# Fitting a minibinder to a DNA repair methyltransferase

How does a small helical protein hold on to a surface that is partly greasy and partly charged? The site on our target, methylated-DNA--protein-cysteine methyltransferase from an Oscillospiraceae bacterium, mixes hydrophobic side chains with lysines, arginines and glutamates. A binder has to cover the former without stranding the latter away from water or a partner.

Target sequence: MRQFIHTPIGILELCADQRKLRSVSLVEEIGESISNPILEKALTQLQEYFAQKRKEFELFFLANGTPFQIAVWSKMREIPYGKVVTYGQLAAAIGQPSAVRAVANAVGQNPLLILQPCHRVVASDGLGGFSAGLEAKRTLLHLEGVEISENKAFSEKYLFTFS

Starting minibinder, 86 residues: MIEEKVVKKLKKIRELVGKDSKEFYKEYNELMEEVKKAGSDTEEDLLEVLEHLRFYEELGVYNANTPVHDAKIIKKEKEEREKAKQ

Predicted starting complex, target first:
């Protein structure tokens, strides 16, 4: 089952089965929609997010992945709206402070764009990468009120510290 | 409701992650068995949440808030489904 939404970052495709939301990804074209209650709830909350009416999601989703990927994605979900962390901070937070490259790879393999907020993970010296493209990353961060740092560390006021 | 019990117990078990492996697995295994015994329509989802928490224990991650959040959503969605049947 899938649904589509027009957003400031392009067309999002939401996929779900009967139990959980499975993916949120950018696509080039709207396809055939077959909805369910999970997709309808996700669609509504994403519309509210892009309208700046929602900062937190109340959706059930569990991504499939390796234990390492799941730890990274689950910890990434703790980053608040309007805040960022570095890849190094995220690596330390999962007990793997020397695994920064592996963390960056797992962040880039995120199947649930926005809901698992990979756009909130940045490099120590700038924006870093983004699987959906850097313009989408800038747009999402601007939407959340974050000033972009392209070639230097983000301002301390946007940096989050895991507890 | 098993869902409420899971939410309550996950708050306790989360404090053990990365700190006391013996007590973690004792509480984790007991909760796994309670979920299986209850036979709720949420069983598969609750067991997946517990499996994710076990991955945190294996890696030594602590202060894992996401599994508690997910269990709360599973509980809330079940309550909504039950109301829709009324």
């Amino acid at each position: 089952m899938r649904q589509f939404i027009h957003t400031p970052i392009g067309i999002l495709e939401l996929c779900a089965d009967q139990r959980k939301l499975r993916s949120v990804s950018l696509v080039e074209e709207i396809g055939e929609s077959i909805s369910n209650p999970i997709l309808e709830k996700a669609l509504t909350q994403l519309q509210e997010y892009f309208a700046q009416k929602r900062k937190e999601f109340e959706l059930f989703f569990l991504a499939n992945g390796t234990p390492f990927q799941i730890a990274v994605w689950s910890k990434m979900r703790e980053i608040p709206y309007g805040k960022v962390v570095t890849y190094g901070q995220l690596a330390a937070a999962i007990g793997q402070p020397s695994a920064v490259r592996a963390v960056a790879n797992a962040v880039g393999q995120n199947p649930l764009l926005i809901l698992q907020p990979c756009h909130r993970v940045v490099a120590s010296d700038g924006l870093g990468g983004f699987s959906a493209g850097l313009e989408a990353k800038r747009t999402l961060l601007h939407l959340e009120g974050v000033e972009i740092s392209e070639n230097k560390a983000f301002s301390e006021k946007y940096l989050f510290t895991f507890s | 409701m098993i869902e409420e019990k899971v939410v309550k117990k996950l708050k306790k078990i989360r404090e053990l992650v990365g700190k006391d492996s013996k007590e973690f697995y004792k509480e984790y295994n007991e909760l796994m068995e309670e979920v299986k015994k209850a036979g709720s329509d949420t069983e598969e989802d609750l067991l997946e949440v517990l499996e994710h928490l076990r991955f945190y224990e294996e890696l030594g991650v602590y202060n894992a808030n996401t599994p508690v959040h997910d269990a709360k959503i599973i509980k809330k969605e079940k309550e909504e489904r039950e109301k829709a049947k009324q």

All structures here are computed, and each change in binding is a model's estimate, with nothing measured. Every step mutates the parent sequence, meaning the best binder so far, and is compared with it. Mutations always refer to the binder.

## Polar contacts along the site

Step 1, Asp45Glu, is predicted to be very damaging. In the parent sequence, Asp45 of helix 3 forms a salt bridge with the target's Arg19 and rests against its Phe60. The variant cannot be placed on the target with any confidence. Glutamate keeps the charge but adds a methylene, so reach probably matters here.

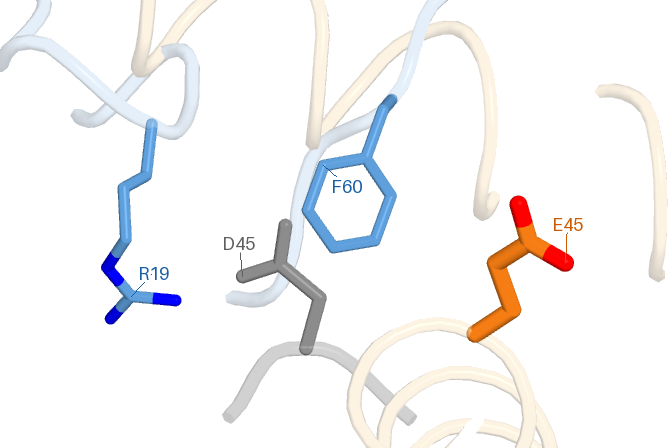
Asp45Glu overlaid on the parent's pose near target Arg19 and Phe60, with the old side chain gray, the new one orange and target residues blue. These views use one predicted model apiece and draw its polar contacts as dashes; some don't hold up in repeat predictions, and the text doesn't count them.

In step 2, Tyr62Gln is predicted to be advantageous, and it enters the parent sequence. This position lies in the loop between binder helices 3 and 4. Both residues hydrogen-bond to the target's Lys75 through their backbone, so the contacts leave the gain unexplained.

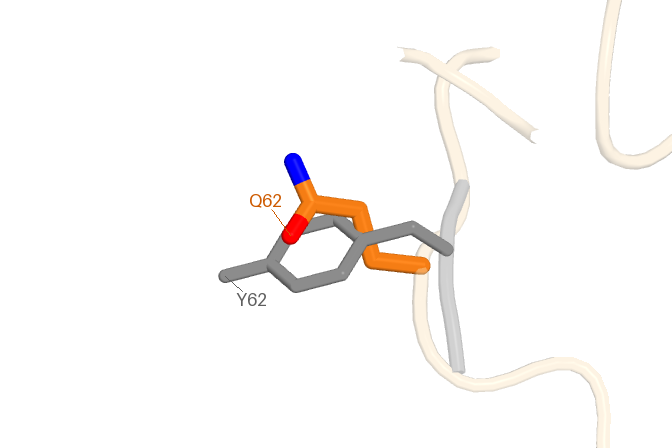
Tyr62Gln, with no target residue near enough to be drawn.

Step 3 brings Thr66Gly, which is predicted to be severely damaging. From helix 4, Thr66 hydrogen-bonds to the backbone of target Ser74 and nestles against Ser74 and Arg77. With glycine, the model finds no reliable arrangement. Removing the side chain takes away both hydroxyl and methyl, and may also loosen the helix.

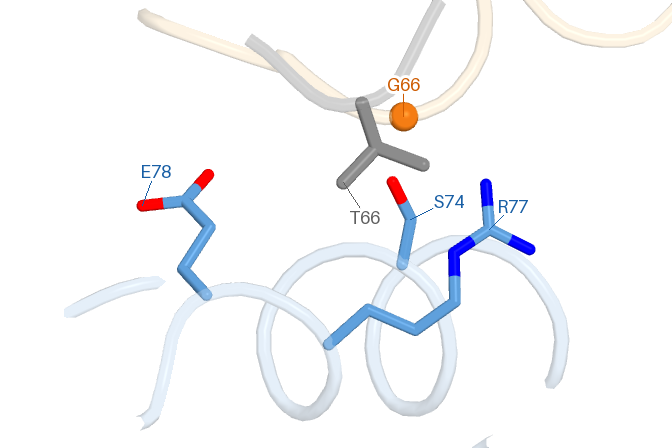
Thr66Gly beside target Ser74, Arg77 and Glu78.

## The end of helix 3 and the adjoining loop

Leu59Ile, in step 4, is predicted to be advantageous and is carried forward. Leucine only grazes the target around Pro67, Phe68 and Ala71. Isoleucine settles against all of these and Gln96, and its backbone hydrogen-bonds to Gln96. Binder Tyr56 and Val61 also gain contact with Ala71, although binder Glu48 leaves target Leu62. The two residues are isomers, so branching closer to the backbone seems to suit this largely hydrophobic patch.

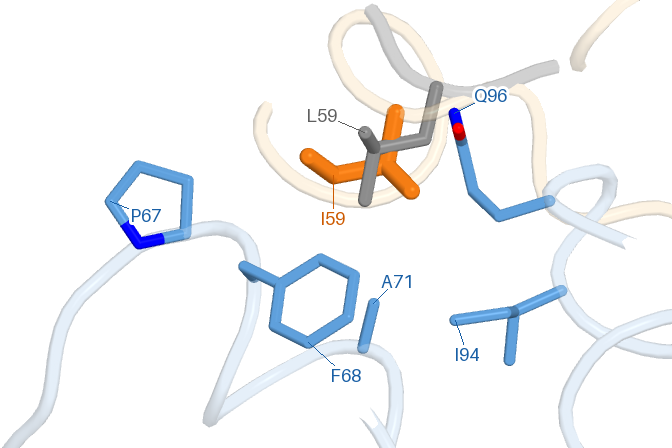
Leu59Ile among target Pro67, Phe68, Ala71, Ile94 and Gln96.

Step 5 restores tyrosine with Gln62Tyr, and the prediction is strongly damaging. Tyrosine keeps the backbone bond to target Lys75 and even adds packing and a backbone hydrogen bond with target Ala93. The contacts again offer no explanation, but glutamine is now preferred with either leucine or isoleucine at binder position 59.

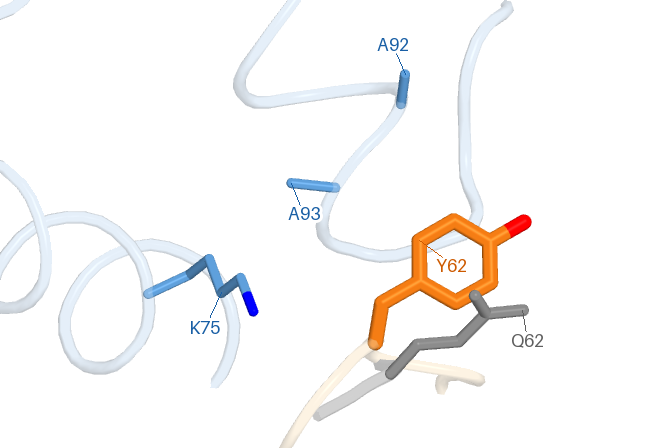
Gln62Tyr near target Lys75, Ala92 and Ala93.

For step 6, Phe55Arg is predicted to be highly damaging. Like phenylalanine, arginine lies against target Pro67 and Ile70, and it adds a hydrogen bond to the backbone of target Gly65. However, binder Tyr56 loses target Ala71, and binder Ile59 loses its packing with Phe68 and Gln96. The long, charged side chain may be making its new bond at its neighbors' expense.

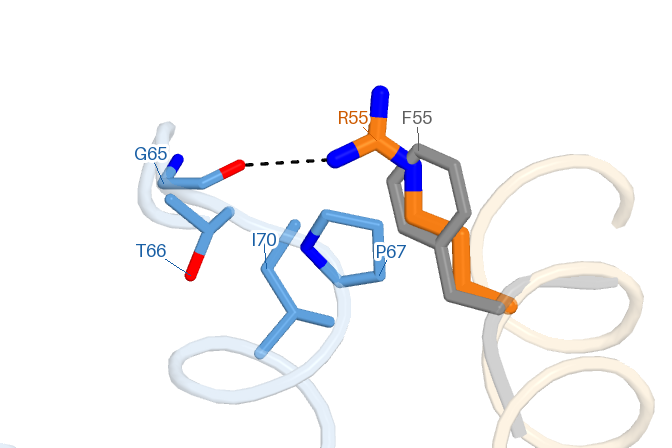
Phe55Arg beside target Gly65, Thr66, Pro67 and Ile70.

## The entry to helix 4

Step 7 combines Asn65Tyr + Thr66Asp, a pair predicted to be very damaging. Binder Asn65 normally touches and hydrogen-bonds to target Glu78, while Thr66 holds Ser74 and Arg77. The variant has no dependable binding geometry. A bulky ring could crowd this spot, and a new negative charge could repel Glu78, but the two effects cannot be separated.

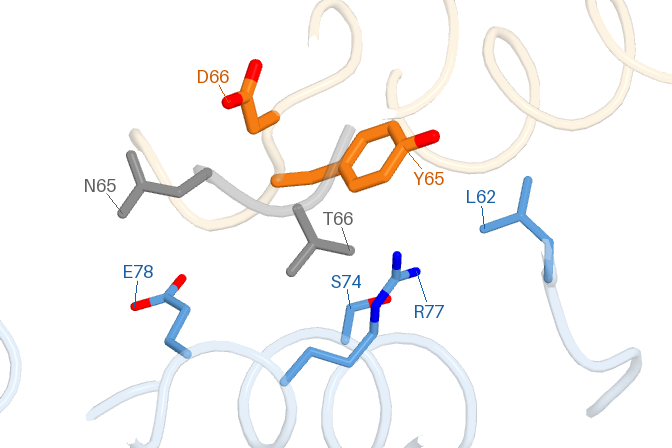
Asn65Tyr + Thr66Asp with target Leu62, Ser74, Arg77 and Glu78.

Ala64Asn follows in step 8 and is predicted to be severely damaging. This loop alanine only brushes target Glu78, yet asparagine leaves the model unsure how the proteins meet. So faint a contact explains little; perhaps the loop needs a small residue to keep its shape.

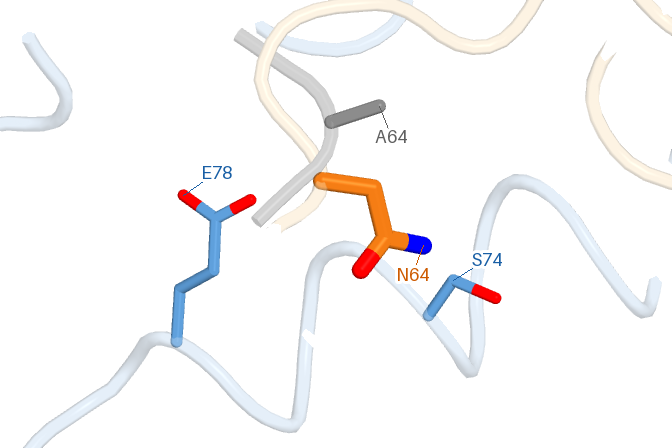
Ala64Asn near target Ser74 and Glu78.

## The faces of helices 3 and 4

In step 9, Glu48Gly + Phe55Ser is predicted to be advantageous, and both mutations join the parent sequence. Glycine gives up Glu48's salt bridges to target Arg19 and Lys20 and only skims Leu62, while serine still touches target Pro67 and Ile70. Binder Asp45 picks up Lys20, and binder His52 gains a hydrogen bond to the backbone of target Ala63. Smaller side chains may let helix 3 seat better, though neither mutation can be credited alone.

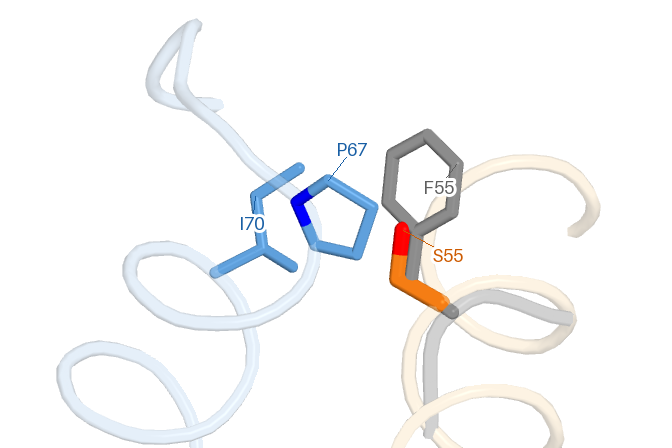
The Phe55Ser mutation beside target Pro67 and Ile70.

Step 10, Asp70Glu, is predicted to be strongly damaging. Asp70 in helix 4 rests on target Phe60 and pairs with target Arg77. Glutamate keeps that salt bridge but loses Phe60, and binder Asp45 lets go of Lys20. As at position 45, the same charge on a longer arm appears to be a poor substitute.

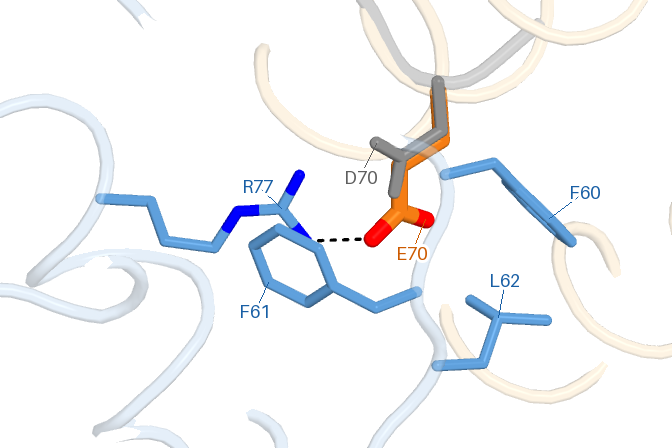
Asp70Glu among target Phe60, Phe61, Leu62 and Arg77.

Asp70Gly, in step 11, is also predicted to be very damaging. The salt bridge to target Arg77 disappears, and contact with Phe60 becomes marginal. Farther off, binder Tyr56 loses target Ala71 and its hydrogen bond to the Lys75 backbone, and binder Ile59 loses its bond to Gln96. Together, the two substitutions suggest that aspartate supplies both the charge and the length this spot needs.

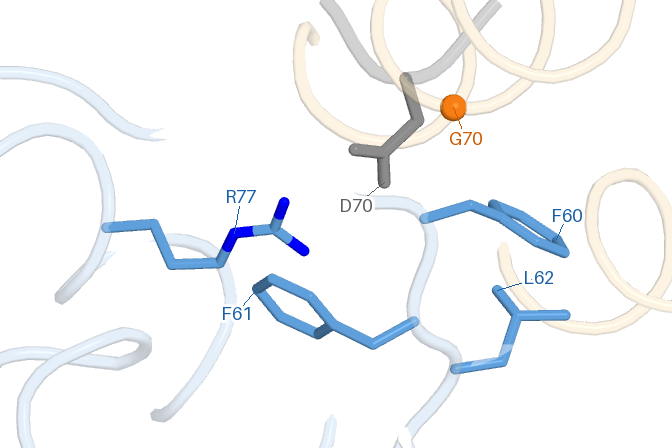
Asp70Gly among target Phe60, Phe61, Leu62 and Arg77.

With Asp45Thr in step 12, the predicted effect is heavily damaging. Aspartate by now pairs with target Arg19 and Lys20 and touches Phe60, whereas neutral threonine holds no lasting contact. The binder shifts, and its Tyr56 loses target Ala71 and Lys75. Given the glutamate result, a short acid seems to anchor this end of the helix.

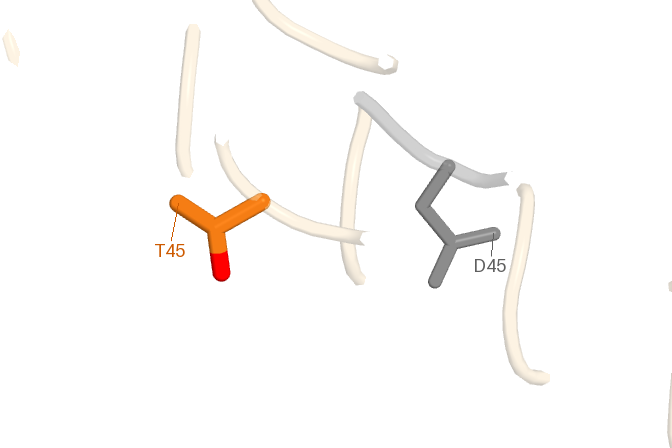
Asp45Thr, with the parent binder overlaid on the variant's pose and no target residue close enough to show.

## The hydrophobic patch and its borders

Step 13 tries Ile59Thr, which is predicted to be very damaging. Threonine branches like isoleucine and keeps target Pro67 and Ala71, but no longer engages Phe68 or Gln96. Binder Tyr56 trades its hydrogen bond to the Lys75 backbone for one to Ser74. Branching is apparently not enough without isoleucine's nonpolar bulk.

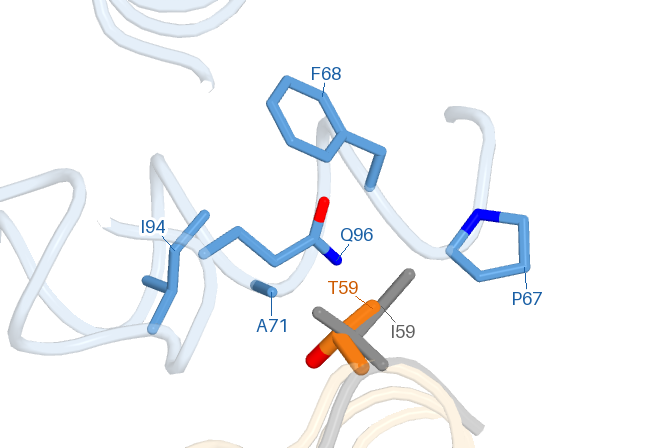
Ile59Thr among target Pro67, Phe68, Ala71, Ile94 and Gln96.

His52Leu, in step 14, is predicted to be severely damaging. Histidine lies against target Leu62 and Ile70 while hydrogen-bonding to the Ala63 backbone. Leucine cannot make that side-chain bond and retains only Leu62, and binder Ile59 loses Phe68 and Gln96. Despite its greasy neighbors, this position seems to need a ring with a polar group.

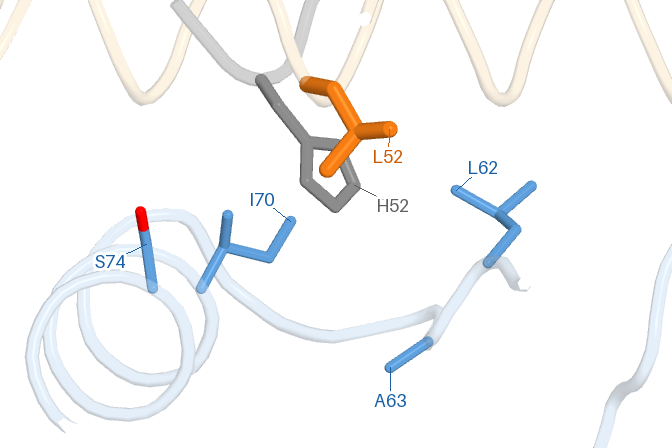
His52Leu with target Leu62, Ala63, Ile70 and Ser74.

Step 15 introduces Ser55Tyr + Val61Tyr, and the pair is predicted to be highly damaging. Tyr55 touches the same target Pro67 and Ile70 as serine did. Tyr61 keeps valine's contacts with target Ala71 and Ile94 and adds hydrogen bonds to Glu78 and the backbone of Ser74 and Lys75. Yet binder Ile59 slips off Pro67 and Gln96, and Tyr56 loses its bond to Lys75. Either ring, or both, may be displacing better-fitting neighbors.

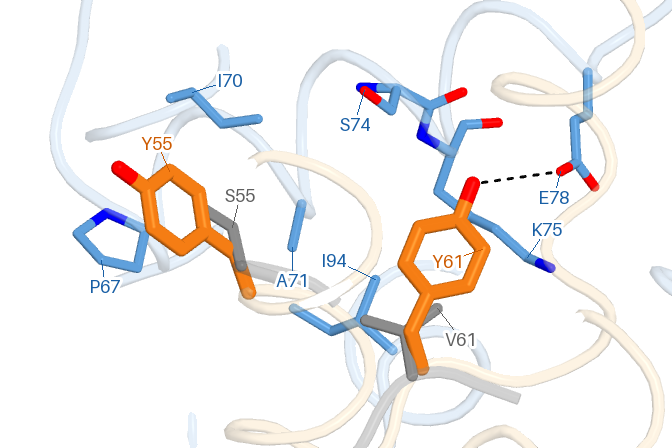
Ser55Tyr + Val61Tyr with target Pro67, Ile70, Ala71, Ser74, Lys75, Glu78 and Ile94.

In step 16, His52Tyr is predicted to be damaging, though less so than leucine. Tyrosine preserves the packing on target Leu62 and Ile70 and the bond to the Ala63 backbone, which may be why it costs less. The contacts do not reveal why it trails histidine; its greater size is one possibility.

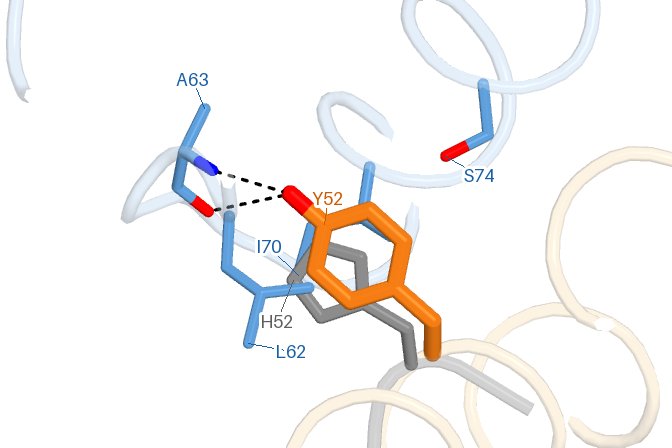
His52Tyr with target Leu62, Ala63, Ile70 and Ser74.

Tyr56Ser + Ile59Leu, in step 17, comes out as damaging in the prediction. Serine keeps none of tyrosine's hold on target Ala71, Ser74 and Lys75, and leucine retains only the backbone bond to Gln96. Binder His52 leaves target Leu62 and Ala63 for Ser74, while binder Gln62 gains bonds to the backbone of Ala92 and Ala93. These apparently fail to repay the lost packing, for which either mutation could be responsible.

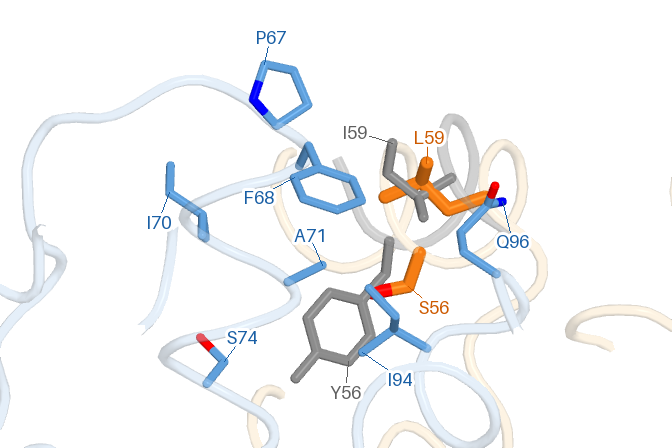
Tyr56Ser + Ile59Leu with target Pro67, Phe68, Ile70, Ala71, Ser74, Ile94 and Gln96.

Step 18 pairs Ile59Leu + Ile74Val and is predicted to be damaging. Valine in helix 4 still rests on target Phe60, as isoleucine did. Leucine keeps only Phe68 from the hydrophobic patch, and binder Asn65 stops packing against target Glu78. This agrees with the preference for isoleucine in step 4, although valine may share the cost.

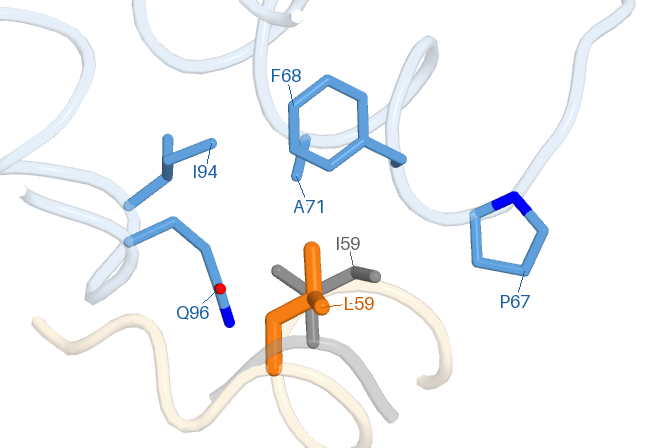
The Ile59Leu mutation among target Pro67, Phe68, Ala71, Ile94 and Gln96.

## What this target wants

The best design is the one from step 9, carrying Glu48Gly + Phe55Ser + Leu59Ile + Tyr62Gln. Its interface is modelled with confidence, and its predicted binding is much better than that of the starting design.

Final sequence: MIEEKVVKKLKKIRELVGKDSKEFYKEYNELMEEVKKAGSDTEEDLLGVLEHLRSYEEIGVQNANTPVHDAKIIKKEKEEREKAKQ

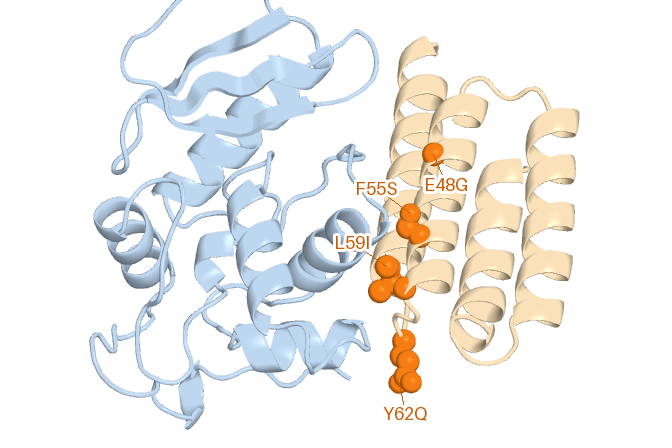
The final complex, with the target pale blue, the binder pale orange and the side chains that differ from the start as orange spheres.

At the binder's polar anchors, the predictions favor short side chains: Asp45 for the target's Arg19 and Lys20, Asp70 for its Arg77, and Thr66 for its Ser74 backbone. Along helix 3, they favor isoleucine at 59 for the target's Pro67, Phe68 and Ala71, and a compact polar ring, histidine, at 52. The loop does best with glutamine at 62 and alanine at 64, while glycine at 48 and serine at 55 are supported only as a pair.

Binder Tyr56, Val61, Asn65 and Ile74 also carry the interface, though none was changed alone. The salt bridges from binder Lys76 and Glu77 to target Glu58 and Lys41 remain untested.

The predictions argue against lengthening or neutralizing either aspartate, removing Thr66's side chain, placing arginine at 55, or adding tyrosines at 55 and 61 together. A new hydrogen bond seems to be a poor trade here when it comes with looser packing around binder Ile59.